Scientist: The target is uL10, a protein of the large ribosomal subunit, from Campylobacterota; the sequence may be only one domain of it.

Target: MTKNEKNEIIVELSKEFENSNAIVVADYKGTTHKQLEELRTMAKQNEVTVRVAKNSLVNLALEKAKLEKLELIQTNIFLWSEDQISACKVADKFSTEYKDSFFIKTGTIEKKTASLETIEAFAKLPSRDELLGMLAATWMAPLTNWTIGLDALRKSKEESA

Starting binder, a 77-residue minibinder: SEEREMRRMQREAQQILQRSPDARRFMRRTVRRFIDELQRALLERGITSEDPEAIRRMLRQIGRRIIREILRWARQQ

Here is the predicted structure of the unmutated complex.
Amino acid sequence: MTKNEKNEIIVELSKEFENSNAIVVADYKGTTHKQLEELRTMAKQNEVTVRVAKNSLVNLALEKAKLEKLELIQTNIFLWSEDQISACKVADKFSTEYKDSFFIKTGTIEKKTASLETIEAFAKLPSRDELLGMLAATWMAPLTNWTIGLDALRKSKEESA
Amino acid sequence: SEEREMRRMQREAQQILQRSPDARRFMRRTVRRFIDELQRALLERGITSEDPEAIRRMLRQIGRRIIREILRWARQQ
């Protein structure tokens, strides 16, 4: 990998990390190619980005994004999301399903280094989308017109009629 | 009577949101802030997705706060 290719990756990752409120680091060494494809599919459905990257490039990108460097050892896969919950939920669900081959190590939540225990706690929280859905449902029929505004808030790509 | 007043405020807020892109932008920011606050409160209290009724109770209060925030914002315009 050339110096220019490394720099492009660092810049790309840094931009992603600046906009992220959850970054999760996991050991994926025991996972099969099929299992990794399942992870990528689940992550895509939940707006979580998944990427294998070299530890040194990730730490340089974290530093460029003004985040704490992480203590990264051995081979890792990285999951991140704009909100503080989604990446944690995907990683936790996959780790629970594939206990012998996928292990959460550490991460960054709300710009601070997060332990395994913290990531697991955030994985148990309702997601932003779940809370917005519950808010809309709590404001039942009398508040139906508010749903138009809330749906627009959820996603630009999830337009409601 | 408090229920009637809240319904009136709800209708007024709805009309504001329907006619004003600025009001919709304000509501989006306000809801984001309150949802972030709620997530932190849930974490502190140990309330998870397994207790949806506790979350719904807190969301009902947040809904009332959002209505009041929108009306306050509109009066300042």
């Amino acid at each position: 990998m050339t110096k220019n290719e490394k720099n492009e990756i660092i810049v790309e990752l840094s931009k992603e990390f600046e906009n992220s409120n959850a970054i999760v680091v996991a050991d994926y060494k025991g996972t099969t190619h099929k299992q990794l494809e399942e992870l990528r599919t689940m992550a895509k459905q939940n707006e979580v980005t998944v990427r294998v990257a070299k530890n040194s490039l990730v730490n340089l990108a974290l530093e460029k994004a003004k985040l704490e460097k992480l203590e990264l050892i051995q081979t890792n896969i990285f999951l991140w999301s704009e909100d503080q919950i989604s990446a944690c939920k995907v990683a936790d669900k996959f780790s629970t399903e594939y206990k012998d081959s996928f292990f959460i190590k550490t991460g960054t939540i709300e710009k601070k280094t997060a332990s395994l225990e913290t990531i697991e706690a955030f994985a148990k929280l309702p997601s932003r989308d779940e809370l917005l859905g519950m808010l809309a449902a709590t404001w039942m029929a009398p508040l139906t017109n508010w749903t138009i505004g809330l749906d627009a808030l959820r996603k630009s790509k999830e337009e409601s009629a | 009577s408090e229920e009637r007043e809240m319904r009136r405020m709800q209708r007024e807020a709805q009309q504001i949101l329907q006619r004003s892109p600025d009001a919709r932008r304000f509501m989006r920011r306000t809801v984001r802030r309150f949802i972030d606050e709620l997530q932190r409160a849930l974490l502190e209290r140990g309330i998870t997705s397994e207790d949806p009724e506790a979350i719904r109770r807190m969301l009902r209060q947040i809904g009332r706060r959002i209505i009041r925030e929108i009306l306050r914002w509109a009066r300042q315009q």

What does the site look like?

Colleague: Mostly helical and greasy. The target offers Leu131, Met134, Leu135, Leu150 and Leu153, with Phe122, Trp139 and Trp146 as aromatic surfaces and Pro126 in a loop. Charges sit around them: Lys89, Lys124 and Arg128 are positive, Glu110 negative. The binder covers this with three helices. Everything we say about structures and outcomes is a model's prediction; none of it has been measured.

Scientist: Quick sanity check on T48Q, I62F and G63V together: predicted gain, loss or wash?

Colleague: A predicted wash, so the start remains the best design so far. Thr48, in the loop before helix 3, rests on the target's Lys124, and Gln48 does too. On helix 3, neither Ile62 nor Phe62 has a steady target contact. Gly63 only grazes the target's Leu135 and Trp139, while Val63 sits against Thr138 and Trp139. The contacts don't show why that extra touch brings no gain.

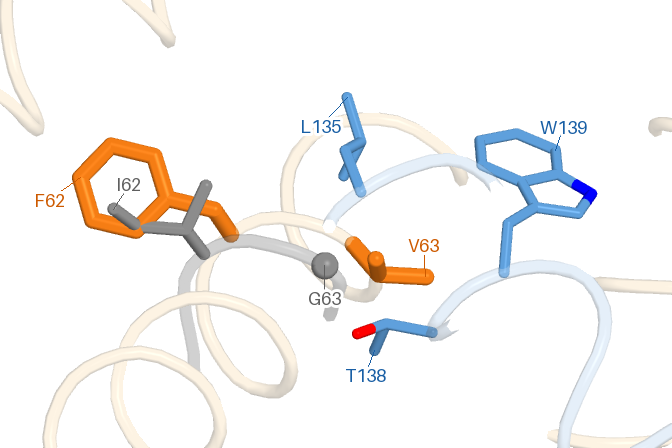
Close-up of G63V and I62F with the target's Leu135, Thr138 and Trp139; the old side chains are gray, the new ones orange and the target's residues blue. Dashes in these pictures mark polar contacts in a single prediction; the discussion ignores those that don't recur across predictions.

Scientist: If M27I, L42W and R56L were made, would you expect a stronger or weaker binder?

Colleague: Much weaker, by prediction; the start stays. Met27 and Leu42 are on helix 2, against the target's Gly149 and Pro126. Arg56, on helix 3, lightly meets Met134 and Thr138. With all three edits the model finds no bound arrangement it trusts, so there are no new contacts to read. Trp42 is much bulkier than Leu and may not fit beside Pro126, but the edits can't be separated.

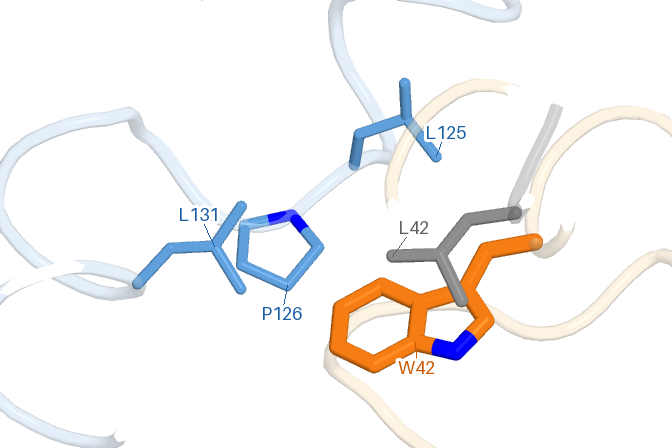
Close-up of L42W with the target's Leu125, Pro126 and Leu131.

Scientist: I'm weighing up a variant with Q14M, I35V and L42V. Is it predicted to bind better or worse than the best design so far?

Colleague: Far worse, so it isn't carried forward. Gln14, on helix 1, just brushes the target's Asn145. On helix 2, Ile35 rests on Leu131 and Leu42 on Pro126. Again the model has no reliable pose for the variant. Val is smaller than either Ile or Leu, so two greasy contacts may be underfilled, though Q14M changes at the same time.

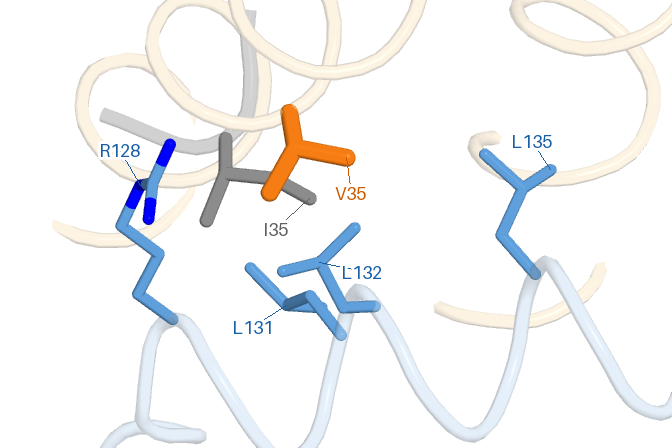
Close-up of I35V with the target's Arg128, Leu131, Leu132 and Leu135.

Scientist: In the model, do Q10L and S49A tighten or loosen the complex?

Colleague: Neither; the prediction is about level, and the start stays. Leu10, on helix 1, trades Gln10's contact with the target's Leu143 for Pro142 and Trp146. Loop residue Ser49 pairs backbone to backbone with Lys124, and its side chain also hydrogen-bonds to that residue's backbone. Ala49 keeps the pairing, loses the side-chain bond and rests on Pro126. Elsewhere, the binder's Arg28 loses Leu153. The new nonpolar contacts may offset what is lost.

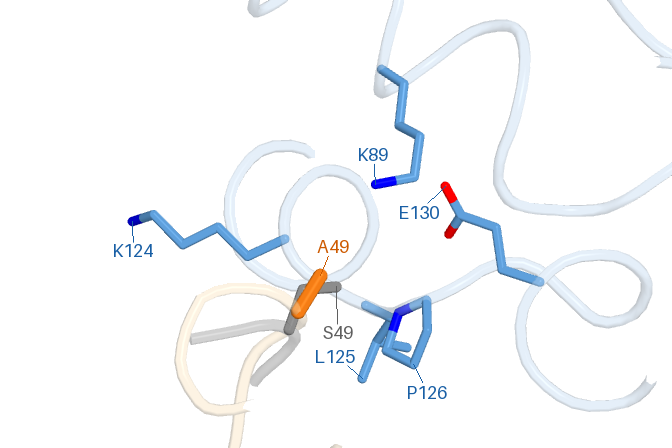
Close-up of S49A with the target's Lys89, Lys124, Leu125, Pro126 and Glu130.

Scientist: R32E with L59F: gain, loss or wash?

Colleague: A predicted loss; the start stays. Arg32, on helix 2, lies against the target's Arg128 despite the like charge. Glu32 has the opposite charge but only skims it. On helix 3, Phe59 keeps Leu59's contacts with Met134 and Leu135 and adds Leu131 and Thr138. Nearby, the binder's Val31 swaps Leu150 for Leu135, and Ile35 gains Arg128. The contacts don't explain the drop; more touching isn't automatically better.

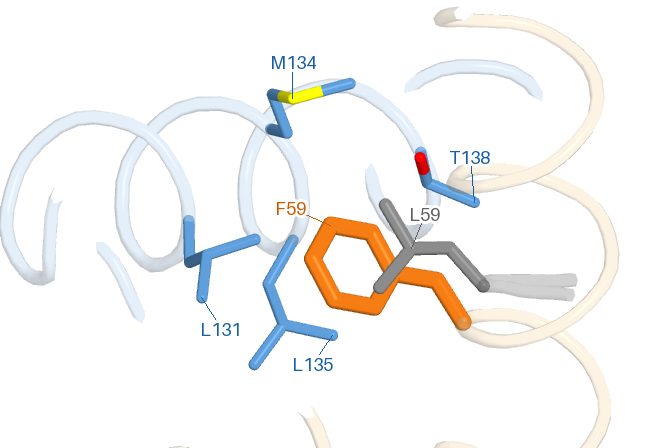
Close-up of L59F with the target's Leu131, Met134, Leu135 and Thr138.

Scientist: Would Q14S plus Q39E make a stronger or weaker binder?

Colleague: Weaker, the model predicts, so neither edit is kept. Gln39, on helix 2, rests on the target's Leu131 while its side chain hydrogen-bonds to the backbone of Pro126. Glu39 gives that bond up for one to Gln84, and lies along Gln84, Ile85 and Leu131. The binder's Leu42 shifts from Pro126 to Leu125, and residue 14 goes from grazing Asn145 to grazing Leu143. A negative charge beside Ile85 and Leu131 is probably costly.

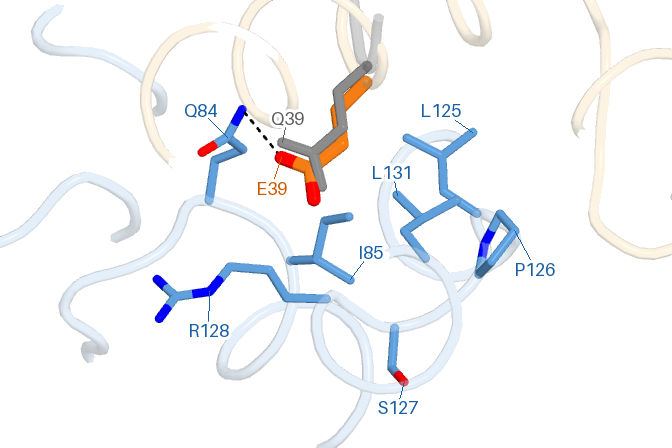
Close-up of Q39E with the target's Gln84, Ile85, Leu125, Pro126, Ser127, Arg128 and Leu131.

Scientist: Next is a variant with R32K, L38D and I47L. Better or worse than the best design so far?

Colleague: Far worse, as predicted, and the start stays. Arg32 lies on the target's Arg128, Leu38 on helix 2 rests on Leu131, and Ile47 in the loop lightly meets Leu125. The model can't place the variant with confidence. Asp38 would put a charge against greasy Leu131, a likely problem, but the other edits could contribute.

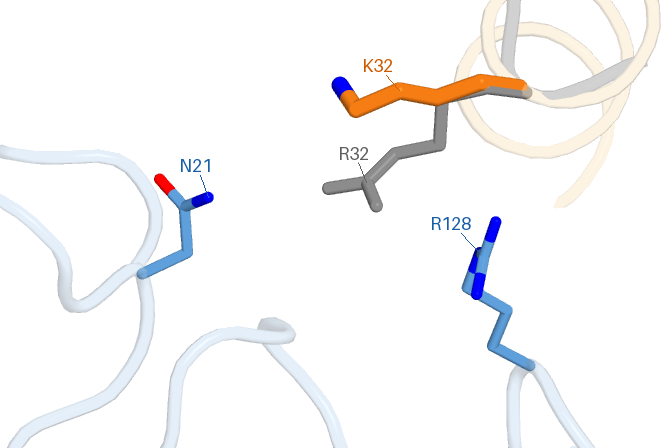
Close-up of R32K, the variant laid onto the earlier design's pose, with the target's Asn21 and Arg128.

Scientist: Do Q18L, M27N and R56L tighten or loosen the modelled complex?

Colleague: Neither; it's predicted to be comparable, so the start stays. Gln18, on helix 1, only grazes the target's Asn145, and Leu18 has no steady contact. Asn27 loses Met27's contact with Gly149. Leu56, though, settles on Met134, where Arg56 had just brushed it and Thr138. That greasy contact may make up for the loss at 27.

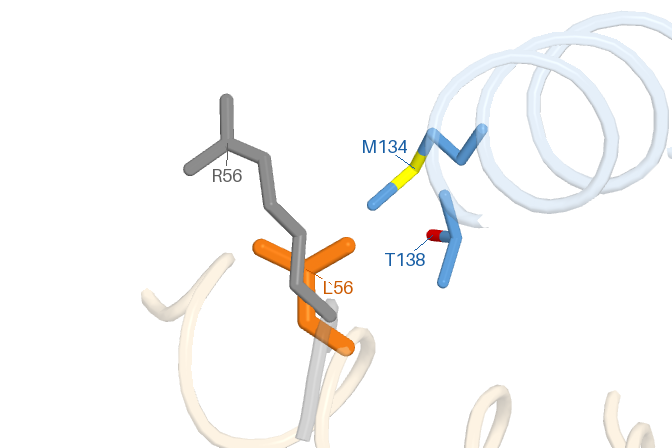
Close-up of R56L with the target's Met134 and Thr138.

Scientist: Quick check on Q18Y, V31T and L59Y: gain, loss or wash?

Colleague: A large predicted loss; nothing is carried forward. Val31, on helix 2, sits against the target's Leu150 and Leu153, and Leu59 against Met134 and Leu135. Gln18 is marginal, near Asn145. No dependable pose comes out for the variant. Thr31 and Tyr59 each bring a polar hydroxyl to a greasy spot, which may hurt, but the three edits can't be told apart.

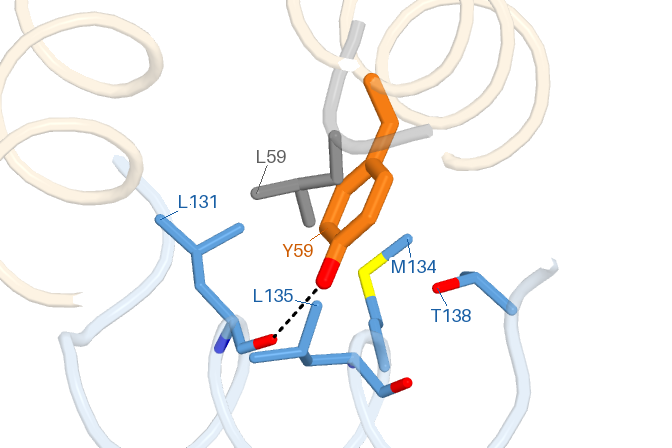
Close-up of L59Y with the target's Leu131, Met134, Leu135 and Thr138.

Scientist: And I35L with P52R: stronger or weaker?

Colleague: Stronger, by prediction, and both edits are carried forward in the new best design so far. Ile35 touches the target's Leu131; Leu35 reaches Leu132 as well. Pro52, early in helix 3, only skims Met134, whereas Arg52 lies on it and forms a salt bridge with Glu130. The binder's Ser49 also gains Pro126, while Val31 loses Leu150. Opposite charges at 52 and a fuller greasy contact at 35 plausibly both help; the credit can't be split.

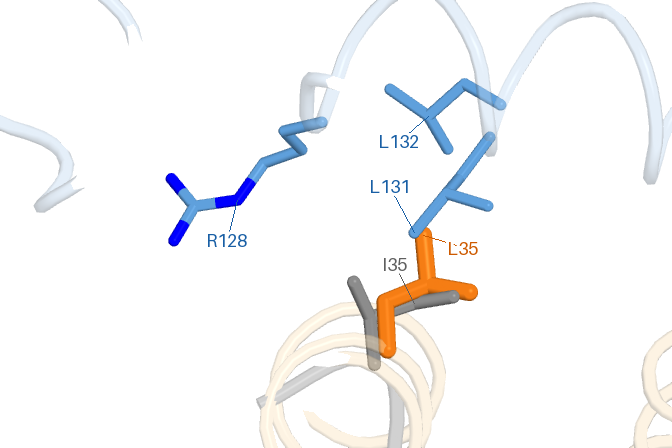
Close-up of I35L with the target's Arg128, Leu131 and Leu132.

Scientist: Building on that, is a variant with Q10G and L35K predicted to bind better or worse?

Colleague: Far worse, so Gln10 and Leu35 stay. Gln10 rests on the target's Leu143, a contact Gly has no side chain to make. Leu35 sits on Leu131 and Leu132. The model loses confidence in any pose. A positive charge facing those two leucines is a likely culprit, though Q10G isn't ruled out.

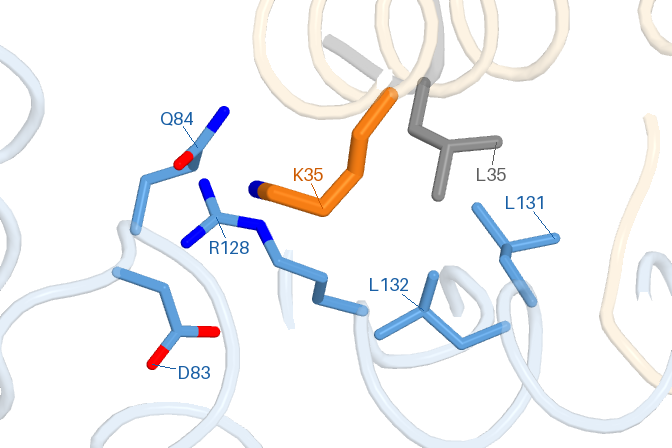
Close-up of L35K, the variant laid onto the earlier design's pose, with the target's Asp83, Gln84, Arg128, Leu131 and Leu132.

Scientist: Does the model have Q39F and L43M tightening or loosening the complex?

Colleague: Loosening it, so the best design so far is unchanged. There, Gln39 hydrogen-bonds to the target's Gln84 and to the backbone of Pro126, and rests on Ile85 and Leu131. Phe39 loses both bonds, keeps the greasy contacts and adds Arg128. Met43, on helix 2, keeps Leu43's hold on Ala121 and Phe122 but drops Leu125. Meanwhile the binder's Ala13, Gln14 and Leu17 all gain Trp146. The contacts point both ways and don't settle the cause.

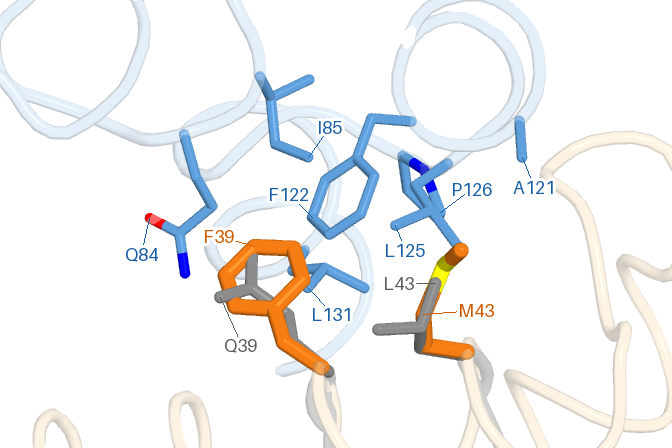
Close-up of Q39F and L43M, the old binder laid onto the new pose, with the target's Gln84, Ile85, Ala121, Phe122, Leu125, Pro126 and Leu131.

Scientist: Q10F with Q39T: gain, loss or wash?

Colleague: A wash, on the prediction, and neither edit is kept. Phe10 exchanges the target's Leu143 for Trp139 and Pro142. Thr39 gives up Gln39's hydrogen bonds and touches Gln84, Ile85 and Phe122. Elsewhere on the binder, Val31 gains Leu135, Leu35 gains Arg128 and Arg32 forms a salt bridge with Glu82, but Leu42 loses Pro126 and Leu43 loses Leu125. Gains and losses seem to balance.

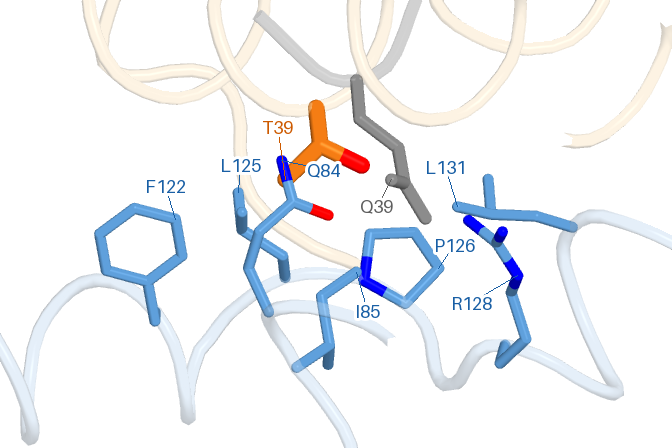
Close-up of Q39T with the target's Gln84, Ile85, Phe122, Leu125, Pro126, Arg128 and Leu131.

Scientist: Suppose Q10L, L43W and S49G go in together. Stronger or weaker?

Colleague: Much weaker, the model predicts; the best design so far stands. Leu10 keeps the target's Leu143 and adds Trp139 and Trp146, and the binder's Met27 gains Leu150. Trp43 keeps Phe122 and Leu125 but swaps Ala121 for Thr118. Gly49 retains the backbone pairing with Lys124 and loses Pro126. Trp43 may simply be too bulky there, though S49G could share the blame.

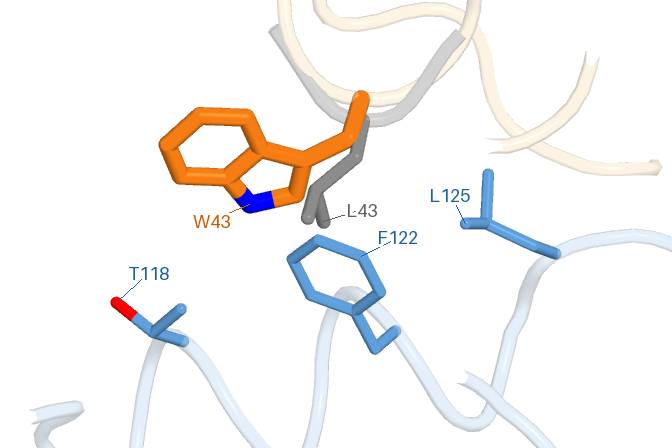
Close-up of L43W, the old binder laid onto the new pose, with the target's Thr118, Phe122 and Leu125.

Scientist: How about a variant with Q18E, Q39I and G63K: better or worse than the best design so far?

Colleague: Better, by prediction, and all three edits are carried forward. Ile39 loses Gln39's hydrogen bonds but lies against the target's Ile85, Arg128 and Leu131. Lys63 hydrogen-bonds to the backbone of Thr138 and rests on Trp139, where Gly63 made only slight contact. Glu18 just grazes Asn145. The binder's Leu35 loses Leu131 and Leu42 loses Pro126. Lys63's new bond probably helps offset those lost at 39, but the edits arrive together.

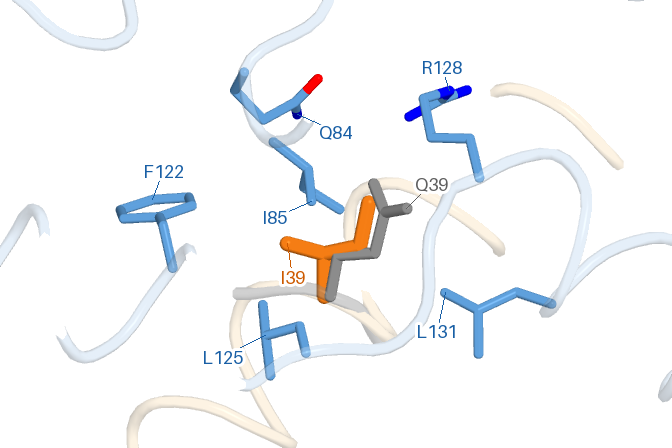
Close-up of Q39I, the old binder laid onto the new pose, with the target's Gln84, Ile85, Phe122, Leu125, Arg128 and Leu131.

Scientist: Do I55R, R56E and L59F tighten or loosen the modelled complex?

Colleague: They loosen it badly, so none is kept. Ile55, on helix 3, touches the target's Pro126 and Met134; Arg55 holds only Met134. Glu56 loses Arg56's faint touch on Met134. Phe59 keeps Met134 and Leu135 and adds Leu131. The binder's Leu35 gains Arg128, while Leu38 loses Leu131. A charge at 55, in greasy surroundings, is a plausible cause, not an isolated one.

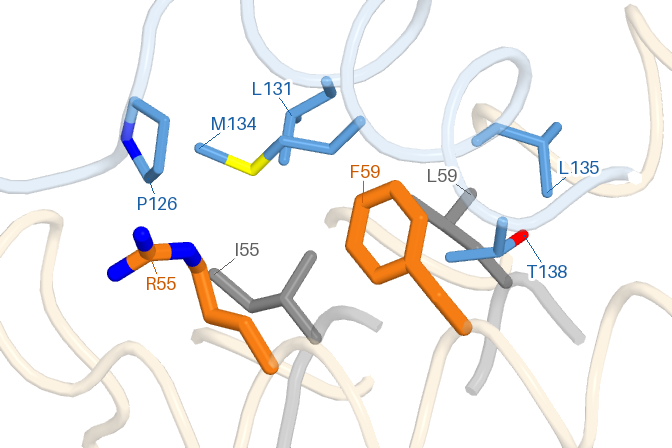
Close-up of L59F and I55R with the target's Pro126, Leu131, Met134, Leu135 and Thr138.

Scientist: Quick check on E18Q, L43I and S49Q: gain, loss or wash?

Colleague: A predicted gain, and all three edits enter the new best design so far. Gln18 restores the starting residue and, like Glu18, barely meets the target's Asn145. Ile43 keeps Leu43's contacts with Ala121, Phe122 and Leu125. Gln49 gives up Ser49's side-chain bond to the backbone of Lys124 but keeps the backbone pairing, hydrogen-bonds to Lys89, and rests on Lys124, Leu125 and Pro126. The longer side chain's extra reach may help, though L43I could contribute too.

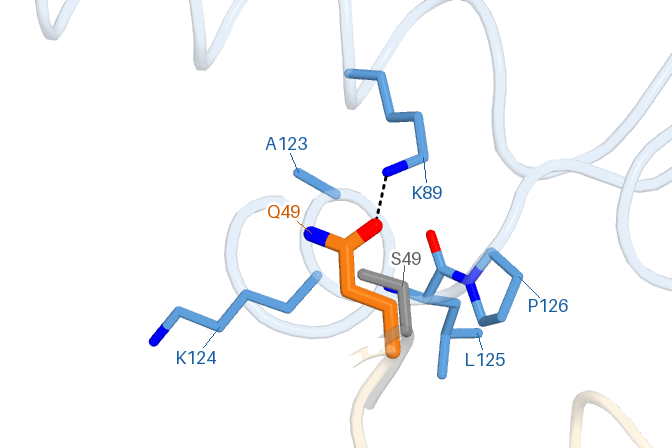
Close-up of S49Q with the target's Lys89, Ala123, Lys124, Leu125 and Pro126.

Scientist: So which design ends up on top?

Colleague: That last variant. It differs from the start by I35L, P52R, Q39I, L43I, S49Q and G63K, and is predicted to be far better, with a confidently modelled interface.

Final binder: SEEREMRRMQREAQQILQRSPDARRFMRRTVRRFLDELIRALIERGITQEDREAIRRMLRQIKRRIIREILRWARQQ

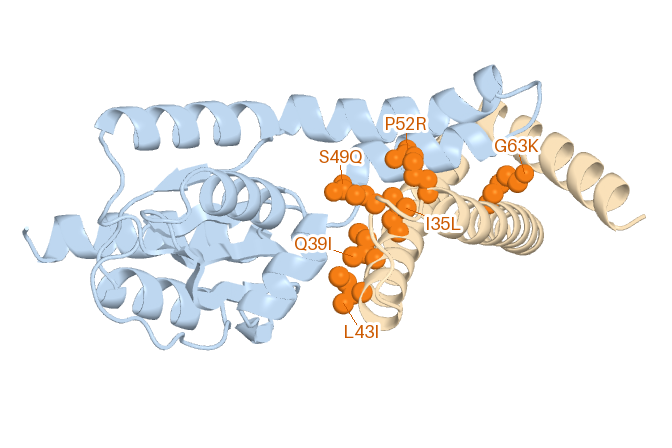
The whole final complex, target pale blue and binder pale orange, with the side chains that differ from the start as orange spheres.

Scientist: What does this target want from a binder?

Colleague: The predictions favor a greasy face on helix 2: Leu at 35, 38 and 42, and Ile at 39 and 43, facing the target's Ile85, Phe122, Leu125, Leu131 and Leu132. Helix 3 continues it with Ile55 and Leu59 over Pro126, Met134 and Leu135.

Polar groups do best at the rim. Lys63 reaches the backbone of Thr138, Gln49 reaches Lys89, and Arg52 lies on Met134, having bridged to Glu130 when first introduced. Arg40's salt bridge with Glu110 is there from the start and never tested.

What to avoid is less certain, because edits came in groups. Charges at 35, 38, 39 or 55 all appear in losing variants, as do Trp at 42 or 43 and Phe or Tyr at 59. Position 10 takes Leu or Phe without a clear benefit, and 18 hardly meets the target. Finally, count on fit rather than contact alone: several variants gain contacts and are still predicted to bind worse.